# Fitting a helical minibinder to a secreted bacterial protein

The target is a secreted protein from bacteria, or possibly one domain of it.

Target sequence: MGLGAATGLRNARRSSRMGLSETLLDANKKSKVVADCCTLVDEEVASKSGLSGLAVKAGYAAVKGIKPGFIQQVVEKLLPEFAKKLDPIWTEATSSGNPSSFFTSNRSRIADALLSITDEKAKSSSSGVVRGTYEKLRGSAKKNVEEAVPRLAQLIQKHTA

The site is mostly helical. One hydrophobic stretch runs from L51 through A55, A58 and A62 to I66, and another includes V130, Y134 and L137. Around them sit polar groups, including K48, N144 and a serine-rich segment from S124 to S127.

The starting binder has 86 residues and meets this surface with three helices and the loop after helix 3.

Starting sequence: DFEKIVRRIRRNIRRILRLSGKNSKFARALAKFLEEFVRWLEELEKKDKKGDEKKKEEAEDELQKAAGLFLIVAFANDDEEEEEEE

A model of the two together, with the target as the first chain:
Amino acid sequence: MGLGAATGLRNARRSSRMGLSETLLDANKKSKVVADCCTLVDEEVASKSGLSGLAVKAGYAAVKGIKPGFIQQVVEKLLPEFAKKLDPIWTEATSSGNPSSFFTSNRSRIADALLSITDEKAKSSSSGVVRGTYEKLRGSAKKNVEEAVPRLAQLIQKHTA
Amino acid sequence: DFEKIVRRIRRNIRRILRLSGKNSKFARALAKFLEEFVRWLEELEKKDKKGDEKKKEEAEDELQKAAGLFLIVAFANDDEEEEEEE
């Protein structure tokens, strides 16, 4: 495989070697990771204020009510894709010595990486309403995803430590 | 129960529009988004009764995509920060 550098990378890889999707989707961690992601979304919705916040809360309640565990199911399907997109950035973050600071300093890049997954899904949607609504709200959503990046970093550190 | 789920979603759509009023493009966009969920749920119900497995799978796939998009949209705010309301 590798030489001396690979030996060091193998040791680091046993702690952070595996890609984020492999680490976060480990059979012993996956359900906890999914639960923490759902909590992060729940808390973001709960923190919304004003009339627009009430609208988001009503919409979220409607989607949650489609069936028991629906949000968890959706998160489970998205998690591998998000983790794959974040993996190279997380590798840079850990190499910097302070992953939370690195993620915060790079929050626009991280938000764009996450939204690249949903951009693709919007493009493949058969509904012009879904595509148009997503496109209209993407900018505002990105801004708030950026604000959630420190919490995302903490979530990842919790499960990769 | 299909009818209970659809009724609950429609109730929330009405709540969104009532609380935000006609002035909120944000609220109308969310309401339209939720109407697509109702449409797909109705399609799932129809295709389940007909046994059309391919159409049922297509509707379920669209529902899953839309829900994933909604999780991101749930982070969005109303972009009316330029001026304070009077």

All structures and outcomes here come from computation, and none has been measured. Each design adds substitutions to the running best and is compared with it.

## Helix 3 and its neighbours

The variant G68A + F75E is predicted to stabilize binding, and becomes the running best. Binder G68 only grazes the target, whereas alanine rests against target L78 and K121 and should favor the helix. Binder E75 keeps the backbone hydrogen bonds to target K48 and N144, but gives up packing on L40 and brings a negative charge near E44. Alanine looks the likelier benefit, though the pair is not separated.

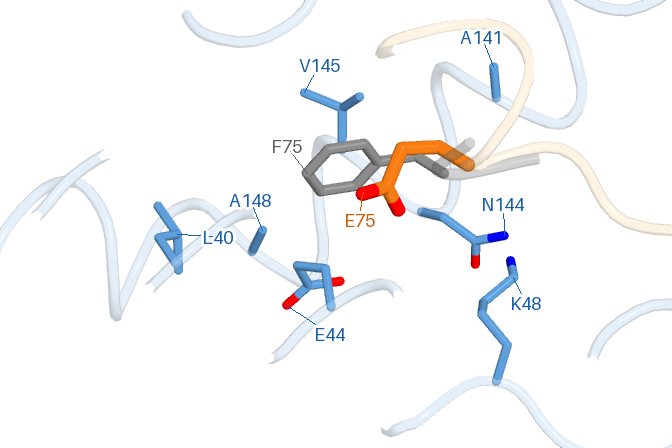
F75E near target E44, K48 and N144, with the old side chain gray, the new one orange and target residues blue. The close-ups each come from a single predicted structure, whose polar contacts are dashed; a bond that most other predictions lack is treated as absent in the text.

Under N12H + L69A + E75F, predicted affinity goes up, and all three are carried forward. Binder H12 adds target A61 to the contacts with A58 and A62. The smaller A69 lets go of target T118 and K121 but still touches A122 and Y134. Restoring F75 removes the like-charge pairing with target E44 and puts a ring against V41, A141 and V145, a plausible share of the gain.

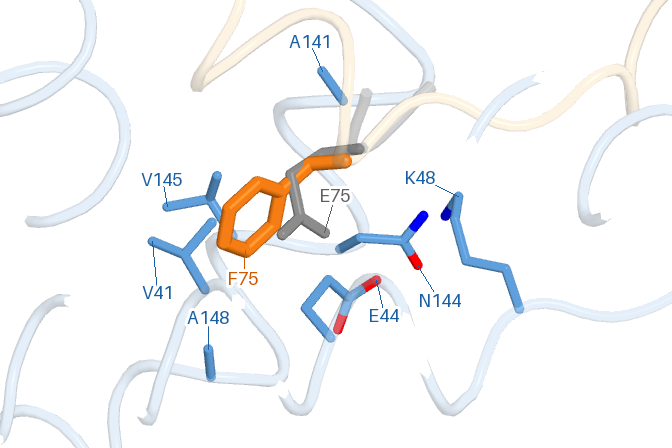
E75F among target V41, E44, A141 and V145.

Here F26Y + V73Y is examined, and modelled binding is greatly diminished. Binder F26 lies against target S52, V56 and L137, while tyrosine keeps only L137. At binder position 73, tyrosine trades target Y134 for that same leucine. Two enlarged side chains may be competing for one patch.

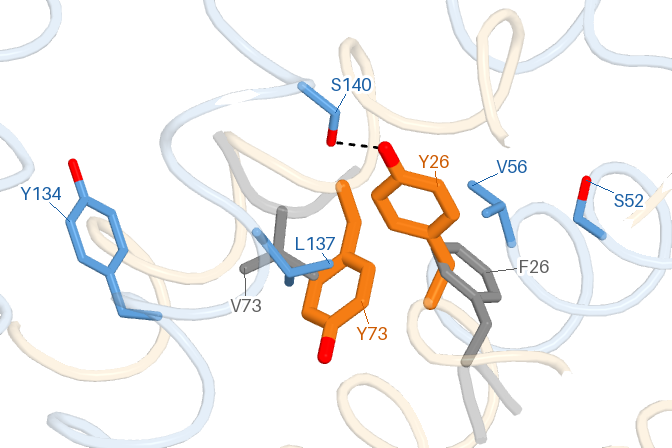
F26Y + V73Y with target S52, V56, Y134 and L137.

The change S20L + N77E is stabilizing in the prediction, and gives the new running best. Binder S20 has no steady partner, but leucine reaches target L51, S52 and A55, extending the hydrophobic face of helix 1. Binder E77 loses the asparagine's hydrogen bond to target K48 and retains the backbone bond to S140. The contacts point toward leucine as the source of the gain.

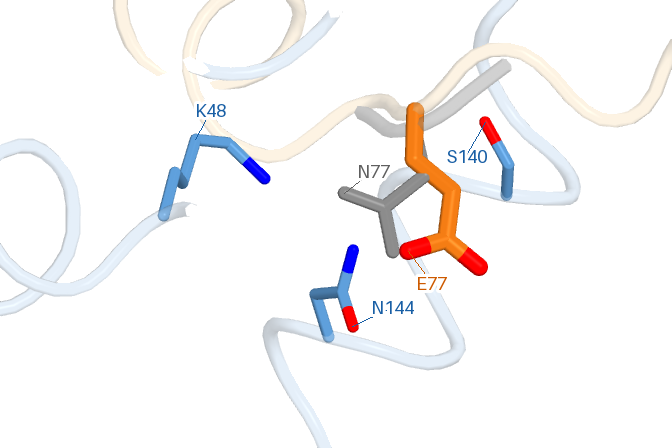
N77E near target K48, S140 and N144.

With E60N + K65L, expected affinity falls sharply. Binder position 60 goes from no steady contact to merely brushing target K67. Binder K65 hydrogen-bonds to the backbone of target S124, which a leucine side chain cannot do, and L65 lies against K121 instead. Bonds from binder E62 to target S126 and binder Q64 to target Q73 also go, suggesting a loosened polar edge.

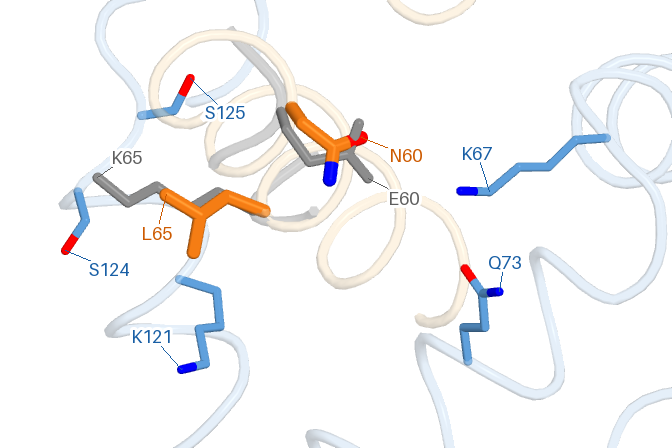
E60N + K65L with target K67, K121 and S124.

Next comes H12N + L20S + A69L, which greatly diminishes predicted binding. All three restore starting residues. Binder N12 loses target A61 and the hydrogen bond to the A58 backbone, and S20 gives up the leucine's packing altogether. Binder L69 adds target T118, K121 and A122, yet those extra contacts do not rescue the design.

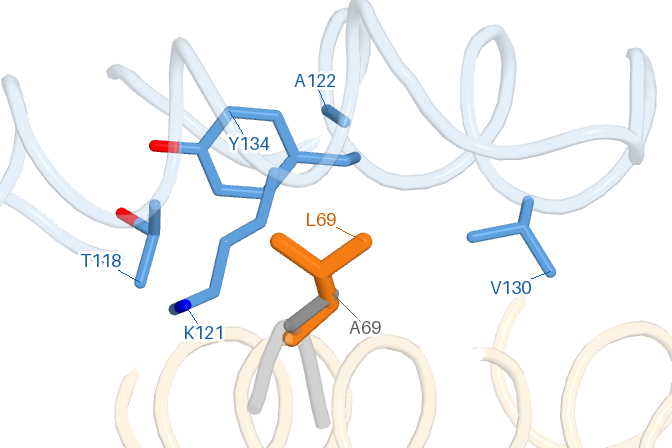
A69L among target T118, K121, A122 and Y134.

## Around binder positions 71 to 75

The variant Q64D + L71I is predicted to be about neutral for binding, so the running best stands. Binder D64 keeps a hydrogen bond to target Q73 and turns simple packing on K77 into a salt bridge, without evident net benefit. Isoleucine at binder position 71 still touches target V74 and exchanges target I71 for V41, so a similarly sized aliphatic group seems acceptable.

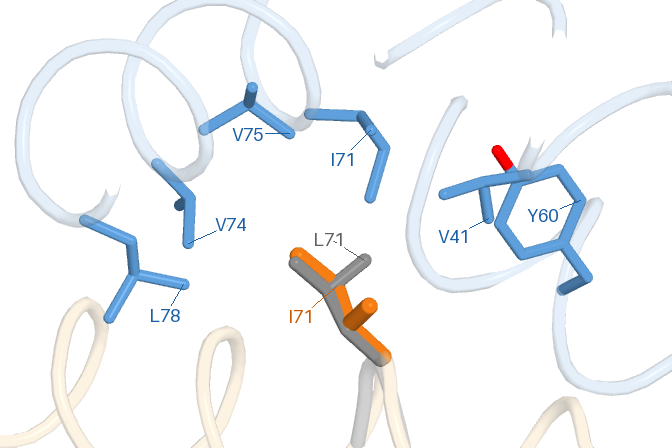
L71I among target V41, I71 and V74.

Under A29S + L71K, computed affinity drops steeply, and the binder can no longer be placed reliably. Binder A29 only skims target T133 and L137, whereas L71 sits against target I71 and V74. Putting a charge among those hydrocarbons is the likelier problem, although without a trustworthy pose the new contacts are unknown.

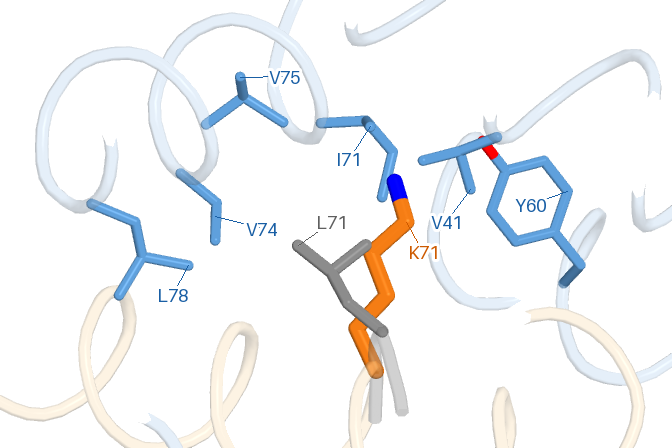
L71K, laid onto the earlier design's pose, near target I71 and V74.

For L19A + L71D, predicted binding is greatly diminished, and the docking is uncertain. Alanine shortens the binder side chain that covers target L54 and A55. Aspartate offers a carboxylate to target I71 and V74, which cannot replace the water it would shed. Charge of either sign at binder position 71 looks unwelcome, with the caveat that each comes with a second substitution.

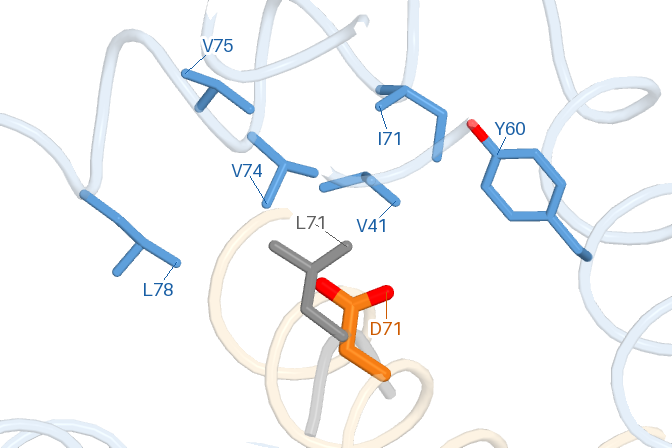
L71D near target V41, I71 and V74.

The change I72A + F75D is strongly destabilizing in the model, which finds no convincing complex. Binder I72 fits against target L115, T118 and Y134, and alanine would probably leave a gap. Aspartate removes the binder's F75 ring and would sit near target E44. Since an earlier design improves with glutamate there, acidity alone is a poor explanation, and the loss of I72 or aspartate's shorter reach may matter.

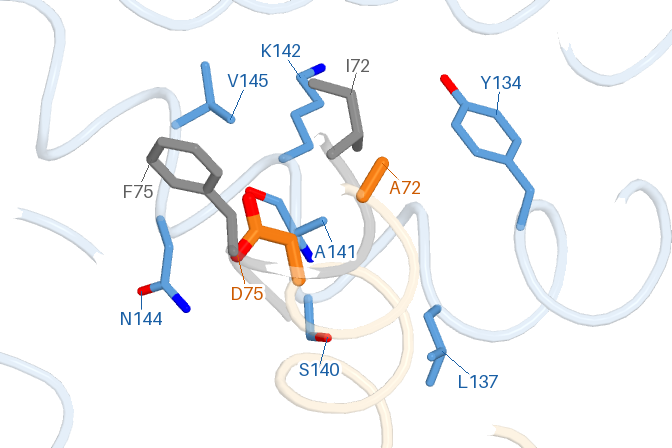
I72A + F75D, laid onto the earlier design's pose, with target Y134, A141, N144 and V145.

## Helix 2 and the polar rim

Under F26I + A29Y + D78R, predicted affinity goes far down. Isoleucine at binder position 26 holds none of the ring's contacts with target S52, V56 and L137. Binder Y29 reaches target T133, K136 and L137 without compensating, and R78 loses the aspartate's faint touch on target S52. As with tyrosine, replacing F26 uncovers V56, suggesting that phenylalanine has the shape this patch needs.

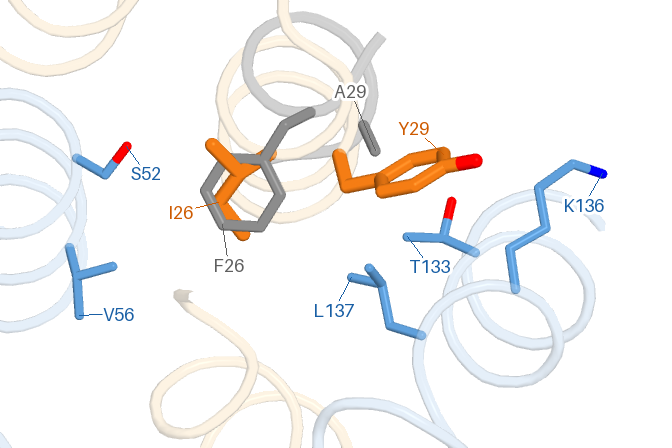
F26I + A29Y with target S52, V56, T133, K136 and L137.

Here the design is E36K + A66L + L71A, and expected binding is much diminished, with no dependable pose. Lysine reverses the charge of binder E36, which hydrogen-bonds to target S127 and lies along V129 and V130. Leucine adds bulk where binder A66 just reaches target V130, and alanine removes most of the side chain facing target I71 and V74. Any of these could be responsible.

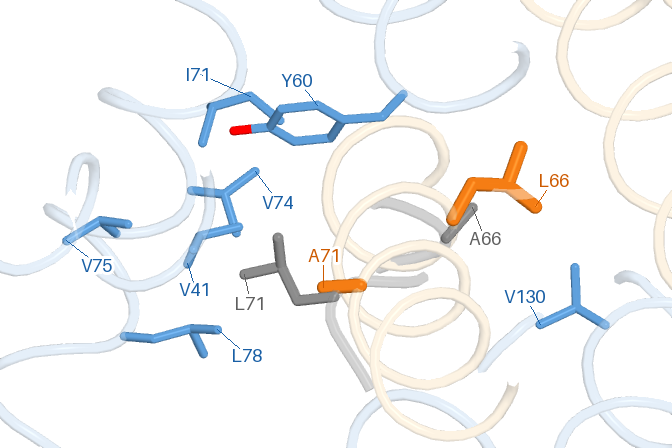
A66L + L71A with target I71, V74 and V130.

The variant L20Y + Q64M + K65L is predicted to destabilize binding severely. Binder Y20 shifts from target L51 and S52 to L54, keeping A55, while nearby H12 loses its hold on target A58 and A61. Binder M64 packs against target F70, Q73 and V74 but forfeits the hydrogen bond to Q73, and L65 again gives up the S124 backbone. Added hydrophobic surface seems a poor exchange for these polar bonds.

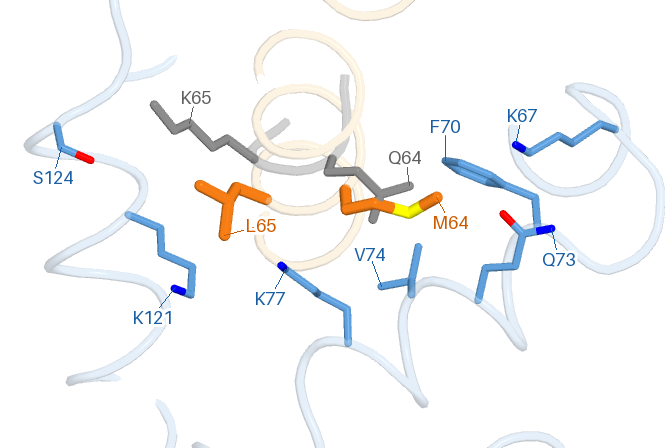
Q64M + K65L with target F70, Q73, K121 and S124.

With K32L + A68E, computed affinity holds about steady, and neither is retained. Binder position 32 moves from brushing target V129 to packing on T133. Binder E68 keeps target L78 and K121, adds V74 and forms a salt bridge with K121, but it also approaches E81. Attraction and repulsion may roughly cancel.

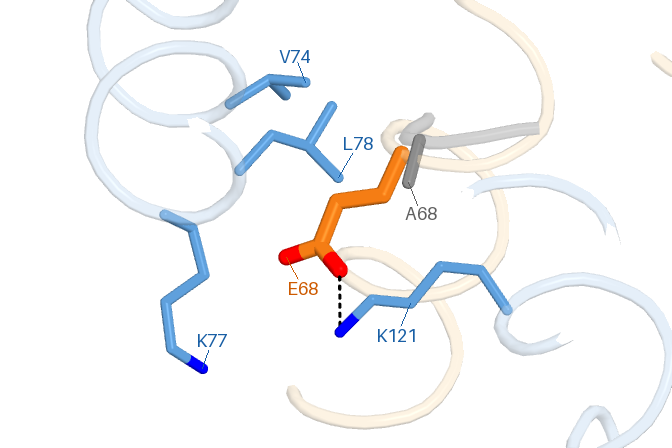
A68E among target V74, L78 and K121.

## Helix 1 and the serine-rich segment

Here H12N + L19I is examined, and predicted binding is essentially unaffected, leaving the running best in place. Binder N12 keeps target A58 and A62 but loses A61 and the backbone hydrogen bond. Binder I19 keeps target L54 and swaps A55 for L51. Unless isoleucine is compensating, histidine contributes little, which points to positions 20 or 69 as the cause of the large loss in the earlier triple reversion.

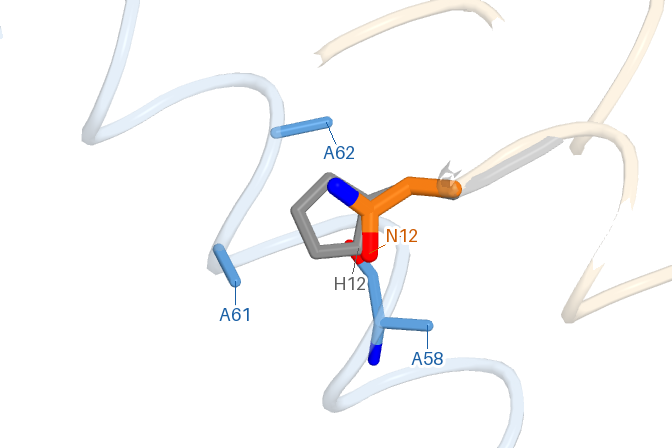
H12N beside target A58, A61 and A62.

The change E36D + L71F + D79R is strongly destabilizing in the prediction, and the binder's position becomes uncertain. Aspartate shortens the reach of binder E36 toward target S127, and phenylalanine may be too bulky against target I71 and V74. Binder D79 hardly meets target S140, so its charge reversal is a less obvious suspect.

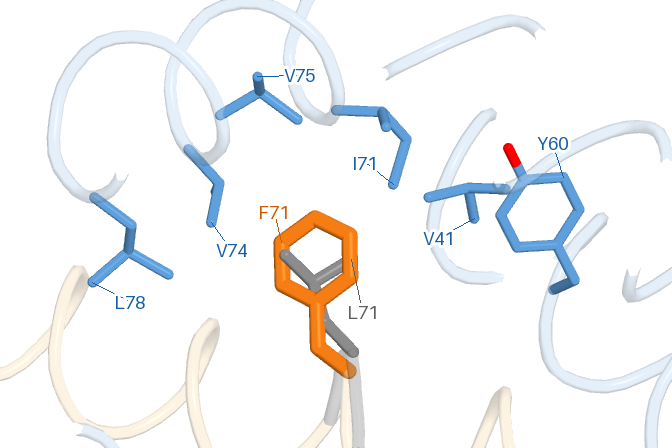
L71F among target V41, Y60, I71 and V74.

Under I16H + E36Y + E62L, modelled affinity goes down heavily, and no reliable complex emerges. Histidine puts a polar ring where binder I16 covers target A55 and A58. The other substitutions remove the binder carboxylates that hydrogen-bond to the target's serines, E36 to S127 and E62 to S125 and S126. Both the packing and the polar anchoring probably suffer.

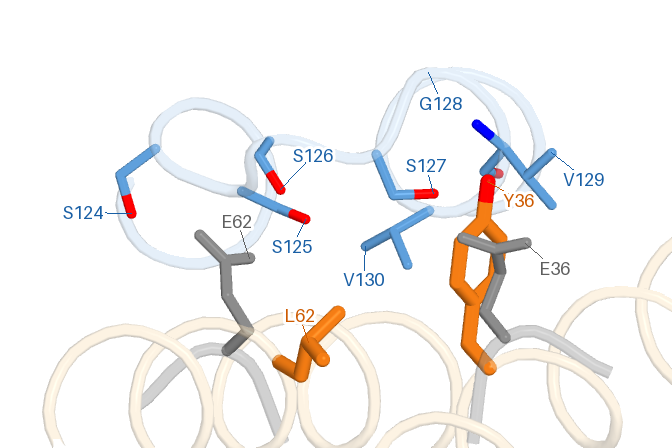
E36Y + E62L, laid onto the earlier design's pose, beside target S125, S126 and S127.

For I16L + E62N + F70L, predicted binding is greatly diminished, again without a credible pose. Leucine changes the branching of binder I16 over target A55 and A58, and asparagine is shorter than E62 and uncharged, so it may miss target S125 and S126. Binder F70 lies against target G59, Y60 and V63, where a glycine leaves room for a ring that leucine may not fill.

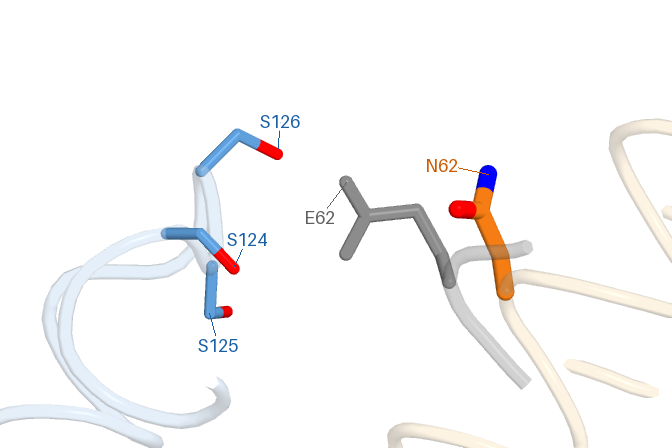
E62N beside target S124, S125 and S126.

## What the target wants from a binder

The best design overall is the one produced by S20L + N77E. It differs from the start by N12H + S20L + G68A + L69A + N77E, and is predicted to bind far better, with a confidently modelled interface.

Final sequence: DFEKIVRRIRRHIRRILRLLGKNSKFARALAKFLEEFVRWLEELEKKDKKGDEKKKEEAEDELQKAAAAFLIVAFAEDDEEEEEEE

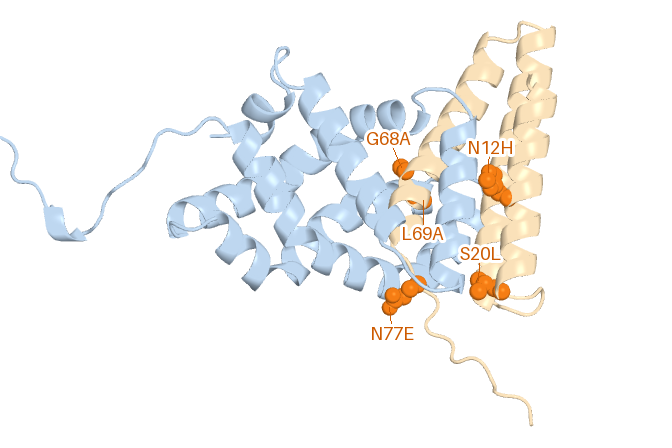
The final complex, with the target pale blue, the binder pale orange and side chains that differ from the start as orange spheres.

The predictions favor a broad, closely fitted hydrophobic face, though individual preferences are inferred from substitutions made in groups. On binder helix 1, aliphatic residues at 16, 19 and 20 cover the target from L51 to A58. Helix 2 supplies F26 against target V56 and L137, supported by binder L30, F33, L34, F37, W40 and L41, which are never varied. On helix 3, the favored arrangement is alanine at 68 and 69, phenylalanine at 70, leucine or isoleucine at 71, and isoleucine at 72. Binder position 75 does well as phenylalanine, and its backbone bonds to target K48 and N144 survive even with glutamate.

At the rim, the predictions favor keeping binder E36, E62 and K65 against target S124 to S127, with a hydrogen-bonding residue at 64 for target Q73. Binder positions 12, 32 and 68 appear more forgiving, and new salt bridges bring no clear predicted gain. The changes to avoid are charge or a large change in size at binder position 71, replacing F26, trimming L20 or I72, and trading the rim's hydrogen bonds for hydrophobic bulk.